Client: The target is a bromodomain-containing protein from Trichomonas vaginalis: MNEIEREFIASLFTKLKAKPTFSILEENEVSSNIPLKVEDISNKISNKQYIGFYDFVLDVRYLFMLHKESVEKDTDKLLIISTLLRWFERKIQKAPHSTKDSIDIVLGKQLHRLNEIEQILSVCSYKSSTSSENTEEVTQDYCDKPYFIQNLIERLSDIAQYEDVIKIFAKYNINILQSNKVSIPFEKIPEECRKDLYNYLYKKIL

The starting binder is a nanobody, numbered sequentially along its chain: EVQLVESGGGLVQAGGSLRLSCVASGIDVSRSVMAWYRQPPGNERDWVATIAPRLTFYADSVKGRFTVSRDNAKNTLYLQMNSLEPEDTATYYCWDEDSDIWGQGTLVTVSS

In silico complex, binder last:
Amino acid sequence: MNEIEREFIASLFTKLKAKPTFSILEENEVSSNIPLKVEDISNKISNKQYIGFYDFVLDVRYLFMLHKESVEKDTDKLLIISTLLRWFERKIQKAPHSTKDSIDIVLGKQLHRLNEIEQILSVCSYKSSTSSENTEEVTQDYCDKPYFIQNLIERLSDIAQYEDVIKIFAKYNINILQSNKVSIPFEKIPEECRKDLYNYLYKKIL
Amino acid sequence: EVQLVESGGGLVQAGGSLRLSCVASGIDVSRSVMAWYRQPPGNERDWVATIAPRLTFYADSVKGRFTVSRDNAKNTLYLQMNSLEPEDTATYYCWDEDSDIWGQGTLVTVSS
């Protein structure tokens, strides 16, 4: 992430925290056991711990999701939190153009390393597990939601997790290492592939 | 289309009172997060007060002196300003947070 992007996220998060209604989140942190704190994001910005712009955006979205879940049925607090999130979403749409290049560059470096590993792994047979149906309770709805699977894939941070996802796609003859970005029509992903992806990602990412 | 029209500004002596109005169209004031801001001459806009349906928030400099309220039947936001000081001299703006629309502003001048 370049200096322009670092200045943008620092300025944006400072403006978000300075909004008067943001105090609702700070109060909610005191009264609730919320695993991601506002200070955690501030510290990551100050310590330059965000590798890409999208990593920052995901943390902020996750923060807001946690606060929405922790707020009971208080419609005023929900309105305030949702309004703050919409403000944030509008501002990130106006992020510097280099934000897109930063994300693509990181994926390109990962893709190159994964291609080297795939060549090694093409010698090894991939075998499916004998336990195939242990995830009935939630998988059908999530498997049919491209947005949800996409968000879990975007949270991959370890090359071993990328390797495992590549193996799952390869089991169904889907090569995701064709370029820096791969766009797969959701309808071309077999239901069994989507179930395998969800089960893996749920256990590893959530 | 969201439109906000402020009124009620004018000249007042220190210690006096004014009530500002913001008539809204294109939004339902009763279900909105709205705010008053002010811009002193030659300075940046400062936050004054925010209202949600049942919650209100105030800047420390106006707490106890200013009251934000609304009339849902008139779709109007109010700012009651009491115990006015010369430092309260500014153009006052109504703002809808979700649409990011500002009114044109109304000038308040507090003389000593």

Where do they meet?

Consultant: At a mostly helical site on the target. Pro20, Ile24, Leu79 and Ile80 provide nonpolar surface, accompanied by charged residues including Lys19, Asp76, Arg86 and Arg90. Every structure and outcome here is computed, not measured. Each mutant is compared with the reference, the best design so far.

Client: Does glutamate in place of Asp98, in CDR3, make this binder stickier?

Consultant: No, it is predicted to be less sticky. Glutamate keeps the salt bridge to the target's Arg86 and the backbone hydrogen bond to Arg90. New polar contacts appear elsewhere, but the binder's Glu97 loses its salt bridge to Lys19, so the longer side chain may shift the loop unfavorably.

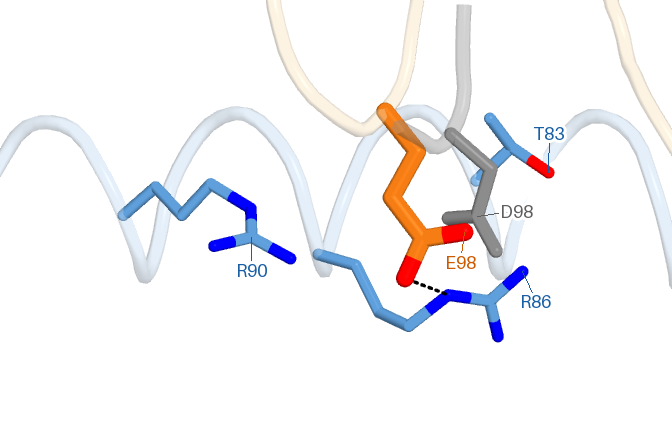
Glutamate in place of Asp98 near Arg86 and Arg90, with the old side chain gray, the new orange and target residues blue. Dashes in these pictures mark polar contacts in a single prediction; the description keeps to bonds found in a majority of the models.

Client: Does phenylalanine in place of Val33, in CDR1, disrupt association?

Consultant: Yes, severely, in the prediction. Valine rests against the target's Leu79 and Ile80, whereas the mutant has no reliable binding arrangement. The ring is probably too bulky.

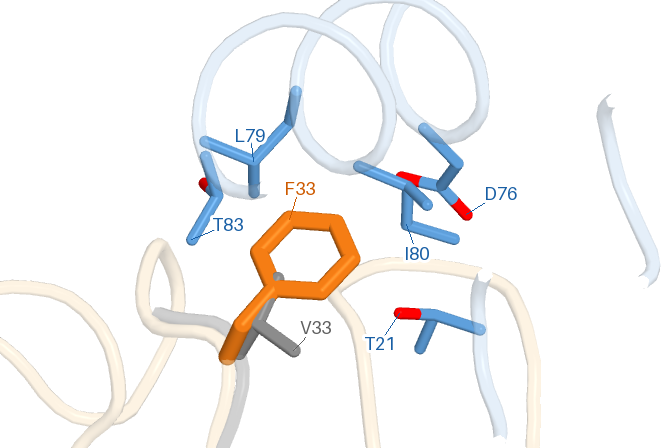
Phenylalanine in place of Val33, overlaid on the reference pose, near Leu79 and Ile80.

Client: How would you classify serine in place of Thr50, in CDR2?

Consultant: Strongly detrimental to predicted affinity. Threonine only grazes the target's Pro20 and Thr21, yet removing its methyl group leaves no convincing complex. Those slight contacts don't explain the loss.

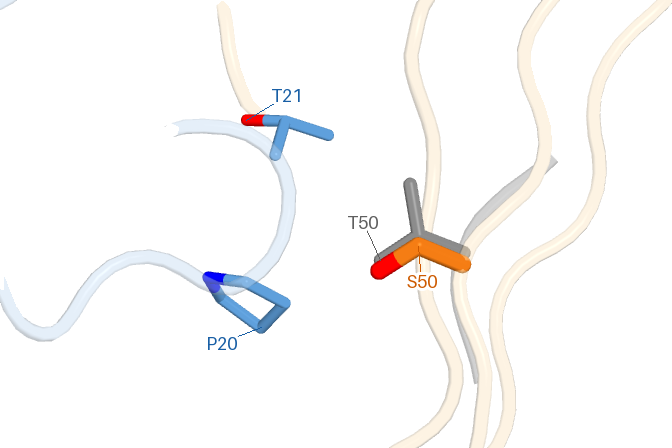
Serine in place of Thr50, near Pro20 and Thr21.

Client: Is the binder stickier with aspartate in place of Glu97, in CDR3?

Consultant: No, far less sticky by prediction, with no dependable pose. Glutamate pairs with the target's Lys19, lies against Thr83 and makes a backbone hydrogen bond to Arg90. Aspartate keeps the charge but may not reach the lysine.

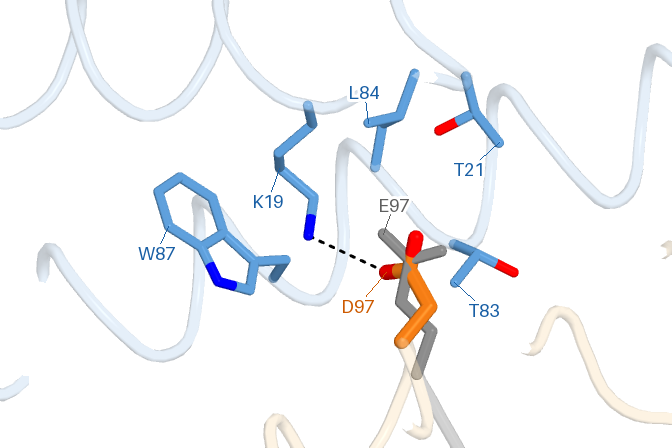
Aspartate in place of Glu97, near Lys19 and Thr83.

Client: Is association disrupted by leucine in place of Ala52, in CDR2?

Consultant: Yes, modelled association suffers badly, and the binder's placement becomes uncertain. Alanine already touches the target's Ile80, so leucine probably has too little room.

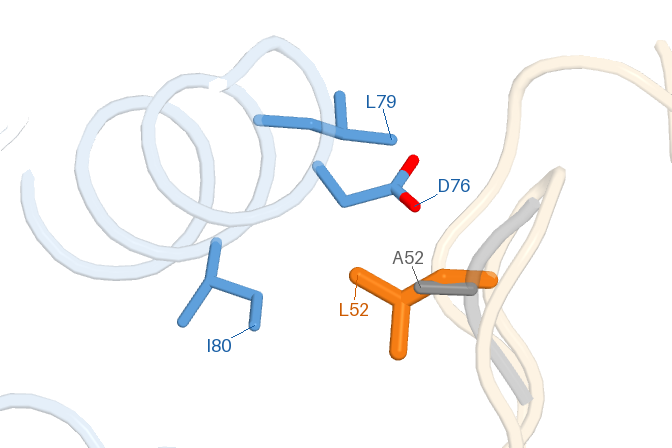
Leucine in place of Ala52, near Leu79 and Ile80.

Client: Is isoleucine in place of Phe57, in CDR2, enhancing, neutral or detrimental?

Consultant: Highly detrimental, as computed. The ring covers the target's Thr21, Ile24 and Ile80, while isoleucine yields no trustworthy pose. A smaller, branched side chain presumably cannot replace that broad face.

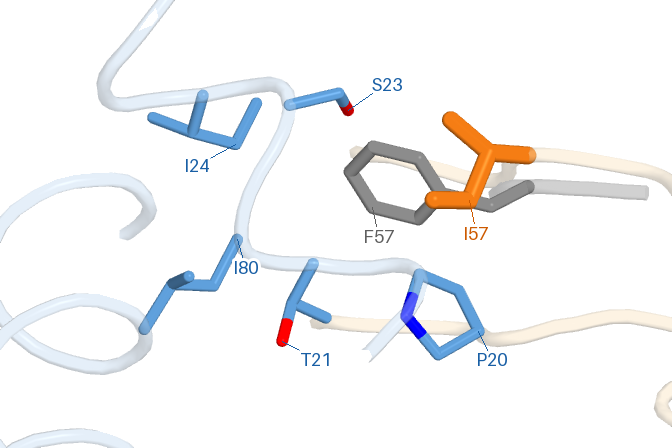
Isoleucine in place of Phe57, near Thr21, Ile24 and Ile80.

Client: Does phenylalanine in place of Leu55, also in CDR2, make it stickier?

Consultant: Yes, it is predicted to be stickier, and becomes the reference. Leucine leaned on the target's Asp76; the ring reaches Ile24, Lys77 and Ile80, likely a better nonpolar fit. The binder's Arg54 gains a salt bridge to Asp74, though it nears the like-charged Lys77 and loses its backbone hydrogen bond to Asp76. The binder's Val33 also loses its packing.

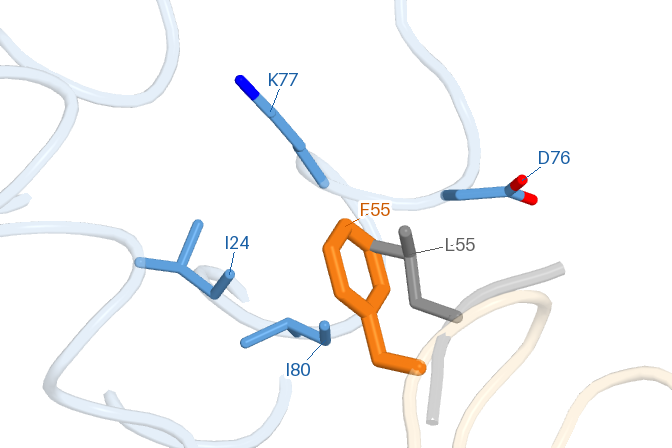
Phenylalanine in place of Leu55, near Ile24, Lys77 and Ile80.

Client: Does tyrosine in place of Phe57 disrupt association?

Consultant: Yes, predicted association is heavily disrupted. In this reference, phenylalanine sits against the target's Pro20 and Thr21. Tyrosine gives no credible complex, perhaps because the hydroxyl at its tip fits poorly.

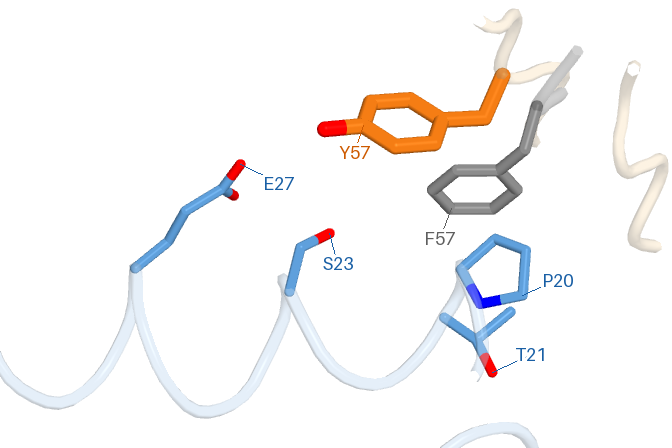
Tyrosine in place of Phe57, near Pro20, Thr21 and Ser23.

Client: With Phe55 present, how do you classify aspartate in place of Glu97?

Consultant: Again strongly detrimental in the model, with no settled pose. Glutamate still pairs with the target's Lys19 in this reference, so reach remains a plausible explanation.

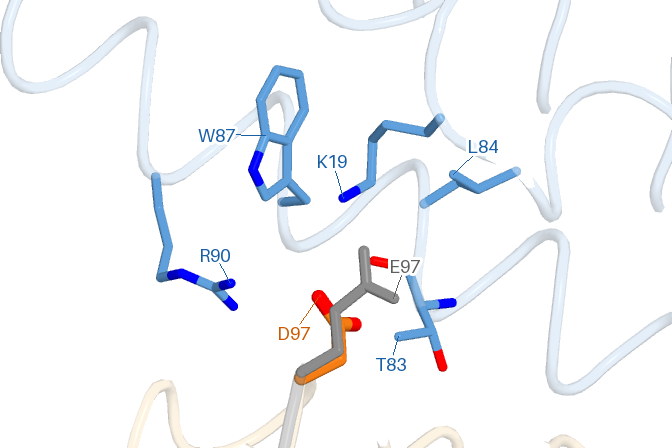
Aspartate in place of Glu97, overlaid on the reference pose, near Lys19 and Arg90.

Client: Does serine in place of Arg31, in CDR1, add stickiness?

Consultant: No, the mutant is expected to be much less sticky and cannot be placed reliably. Arginine merely brushes the target's Leu79, which doesn't account for so large an effect.

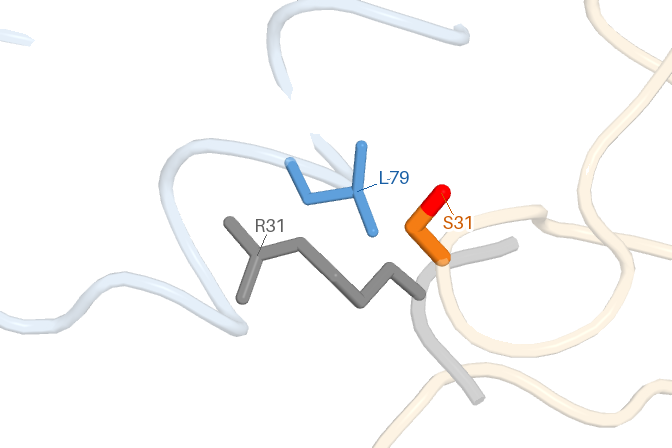
Serine in place of Arg31, near Leu79.

Client: Would lysine in place of Asp98 disrupt association?

Consultant: Yes, drastically, according to the prediction, leaving no clear pose. Aspartate forms a salt bridge with the target's Arg86, close to Arg90. Lysine reverses the charge, probably turning attraction into repulsion.

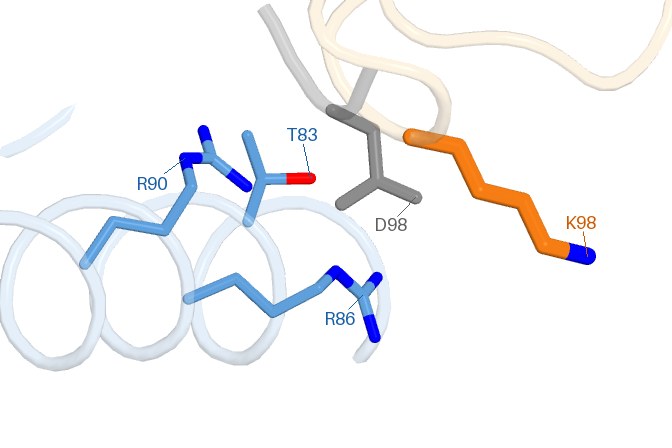
Lysine in place of Asp98, near Arg86 and Arg90.

Client: Which class does tyrosine in place of Glu97 fall into?

Consultant: Detrimental, with a large predicted loss and no reliable complex. Tyrosine cannot form glutamate's salt bridge to the target's Lys19. Together with aspartate, this suggests that both charge and length matter.

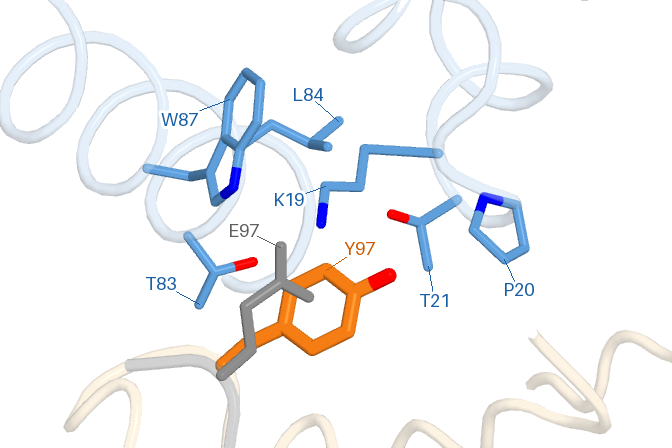
Tyrosine in place of Glu97, near Lys19, Thr83 and Trp87.

Client: Does tryptophan in place of Phe57 make the binder stickier?

Consultant: Yes, far stickier in the prediction, making this the new reference. Tryptophan keeps the contacts with the target's Pro20 and Thr21, extends to Ile24, and hydrogen-bonds to Ser23 and the backbone of Pro20. A broad ring with a well-placed NH seems to supply what isoleucine and tyrosine could not. The binder's Arg31 also gains a salt bridge to Asp76, and its Val33 regains contact with Ile80.

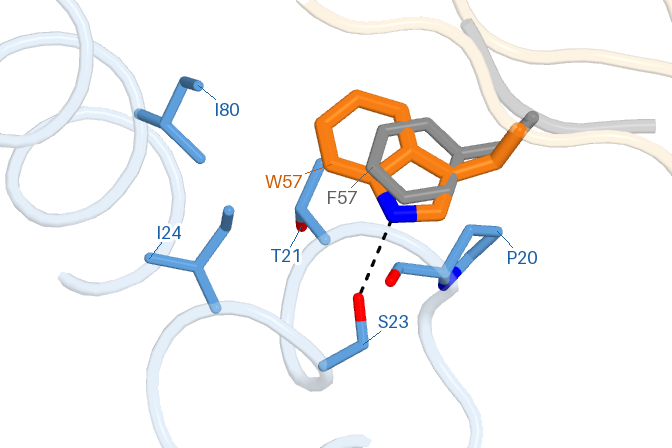
Tryptophan in place of Phe57, near Pro20, Ser23 and Ile24.

Client: Does glutamine in place of Asp100, in CDR3, disrupt association?

Consultant: No, computed association is essentially unaffected, so Asp100 stays. Glutamine settles against the target's Arg90, which aspartate scarcely reached. That may be offset as the binder's Asp98 loses its backbone hydrogen bond to Arg90 and its Val33 leaves Ile80.

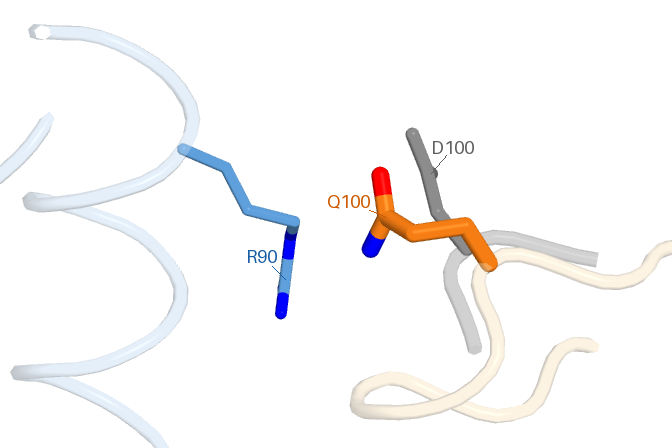
Glutamine in place of Asp100, near Arg90.

Client: How do you classify glycine in place of Pro53, in CDR2?

Consultant: Enhancing for predicted affinity, so the reference takes it on. Proline pressed against the target's Asp76 and Leu79; glycine hardly meets them. However, the binder's Arg54 recovers its backbone hydrogen bond to Asp76, its Phe55 contacts Asp76, and its Val33 moves from Ile80 to Leu79. Glycine may let the loop settle better, outweighing the loss of Arg31's salt bridge and Asp98's backbone hydrogen bond.

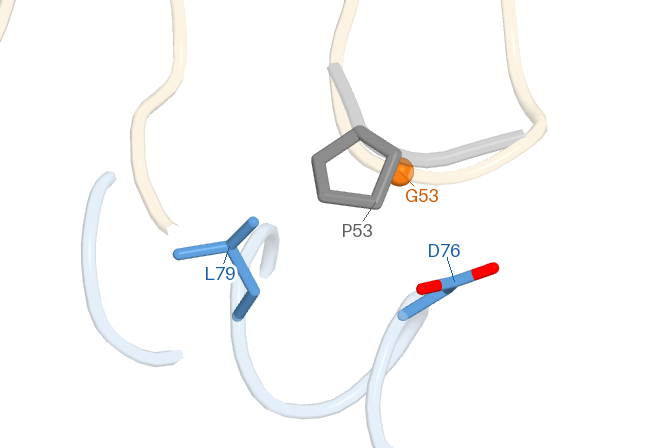
Glycine in place of Pro53, near Asp76 and Leu79.

Client: Is it stickier with tyrosine in place of Phe55?

Consultant: No, about equally sticky as modelled, and Phe55 remains. Either ring contacts the target's Ile24, Asp76, Lys77 and Ile80, so the hydroxyl appears dispensable. The binder's Arg54 is no longer close to Lys77, without evident benefit.

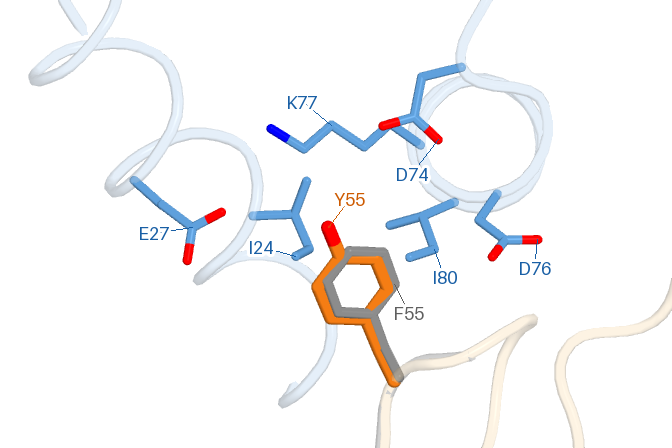
Tyrosine in place of Phe55, near Ile24, Asp76, Lys77 and Ile80.

Client: Does arginine in place of Ser32, in CDR1, disturb association?

Consultant: No, predicted association is about the same, and Ser32 stays. Both residues only skim the target's Leu79, and the added charge finds no partner.

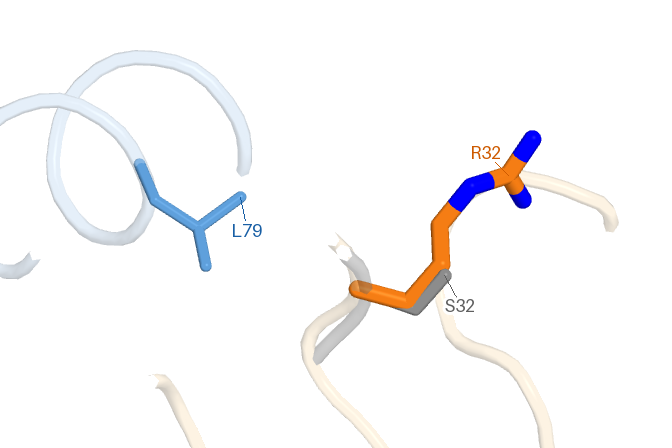
Arginine in place of Ser32, near Leu79.

Client: And asparagine in place of Ser32: enhancing, neutral or detrimental?

Consultant: Neutral in the prediction, so the reference stands. Asparagine is just as marginal against the target's Leu79. The binder's Asp98 regains its backbone hydrogen bond to Arg90, with no clear advantage.

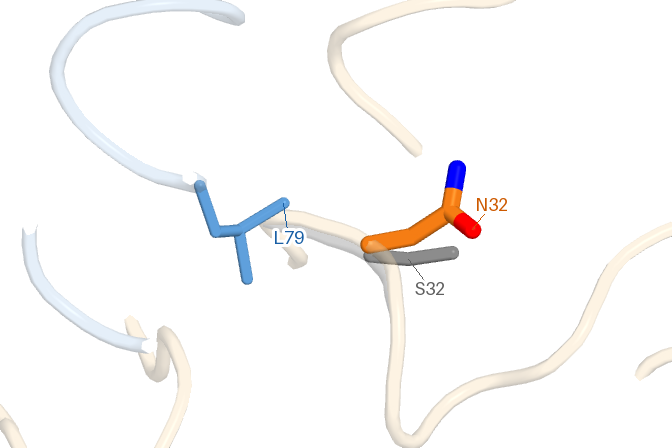
Asparagine in place of Ser32, near Leu79.

Client: Which design is best overall?

Consultant: The one carrying Gly53, Phe55 and Trp57. It is predicted to bind far better than the start, with a confidently modelled interface: EVQLVESGGGLVQAGGSLRLSCVASGIDVSRSVMAWYRQPPGNERDWVATIAGRFTWYADSVKGRFTVSRDNAKNTLYLQMNSLEPEDTATYYCWDEDSDIWGQGTLVTVSS

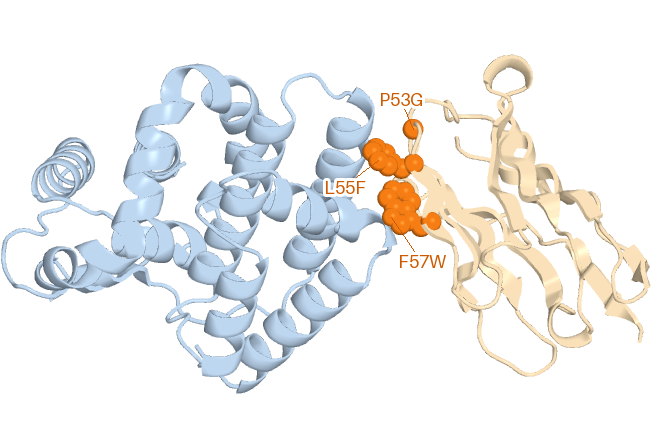
The final complex, target pale blue and binder pale orange, with side chains that differ from the start as orange spheres.

Client: So what does this target want from a binder?

Consultant: The predictions favor aromatic CDR2 side chains over the target's Ile24 and Ile80: phenylalanine or tyrosine at binder position 55, and tryptophan at 57, where it also hydrogen-bonds to Pro20 and Ser23. They prefer glycine to proline at 53, beside the binder's Arg54, which pairs with the target's Asp74 and Asp76. In CDR3, they favor Glu97 facing the target's Lys19, and Asp98 facing Arg86 and Arg90.

On the binder, avoid swapping those two acids for each other, tyrosine at 97, positive charge at 98, bulky replacements for Val33 or Ala52, and isoleucine or tyrosine at 57. Keep Arg31 and Thr50, where serine is costly for unclear reasons. Positions 32 and 100 appear tolerant of the mutations tried.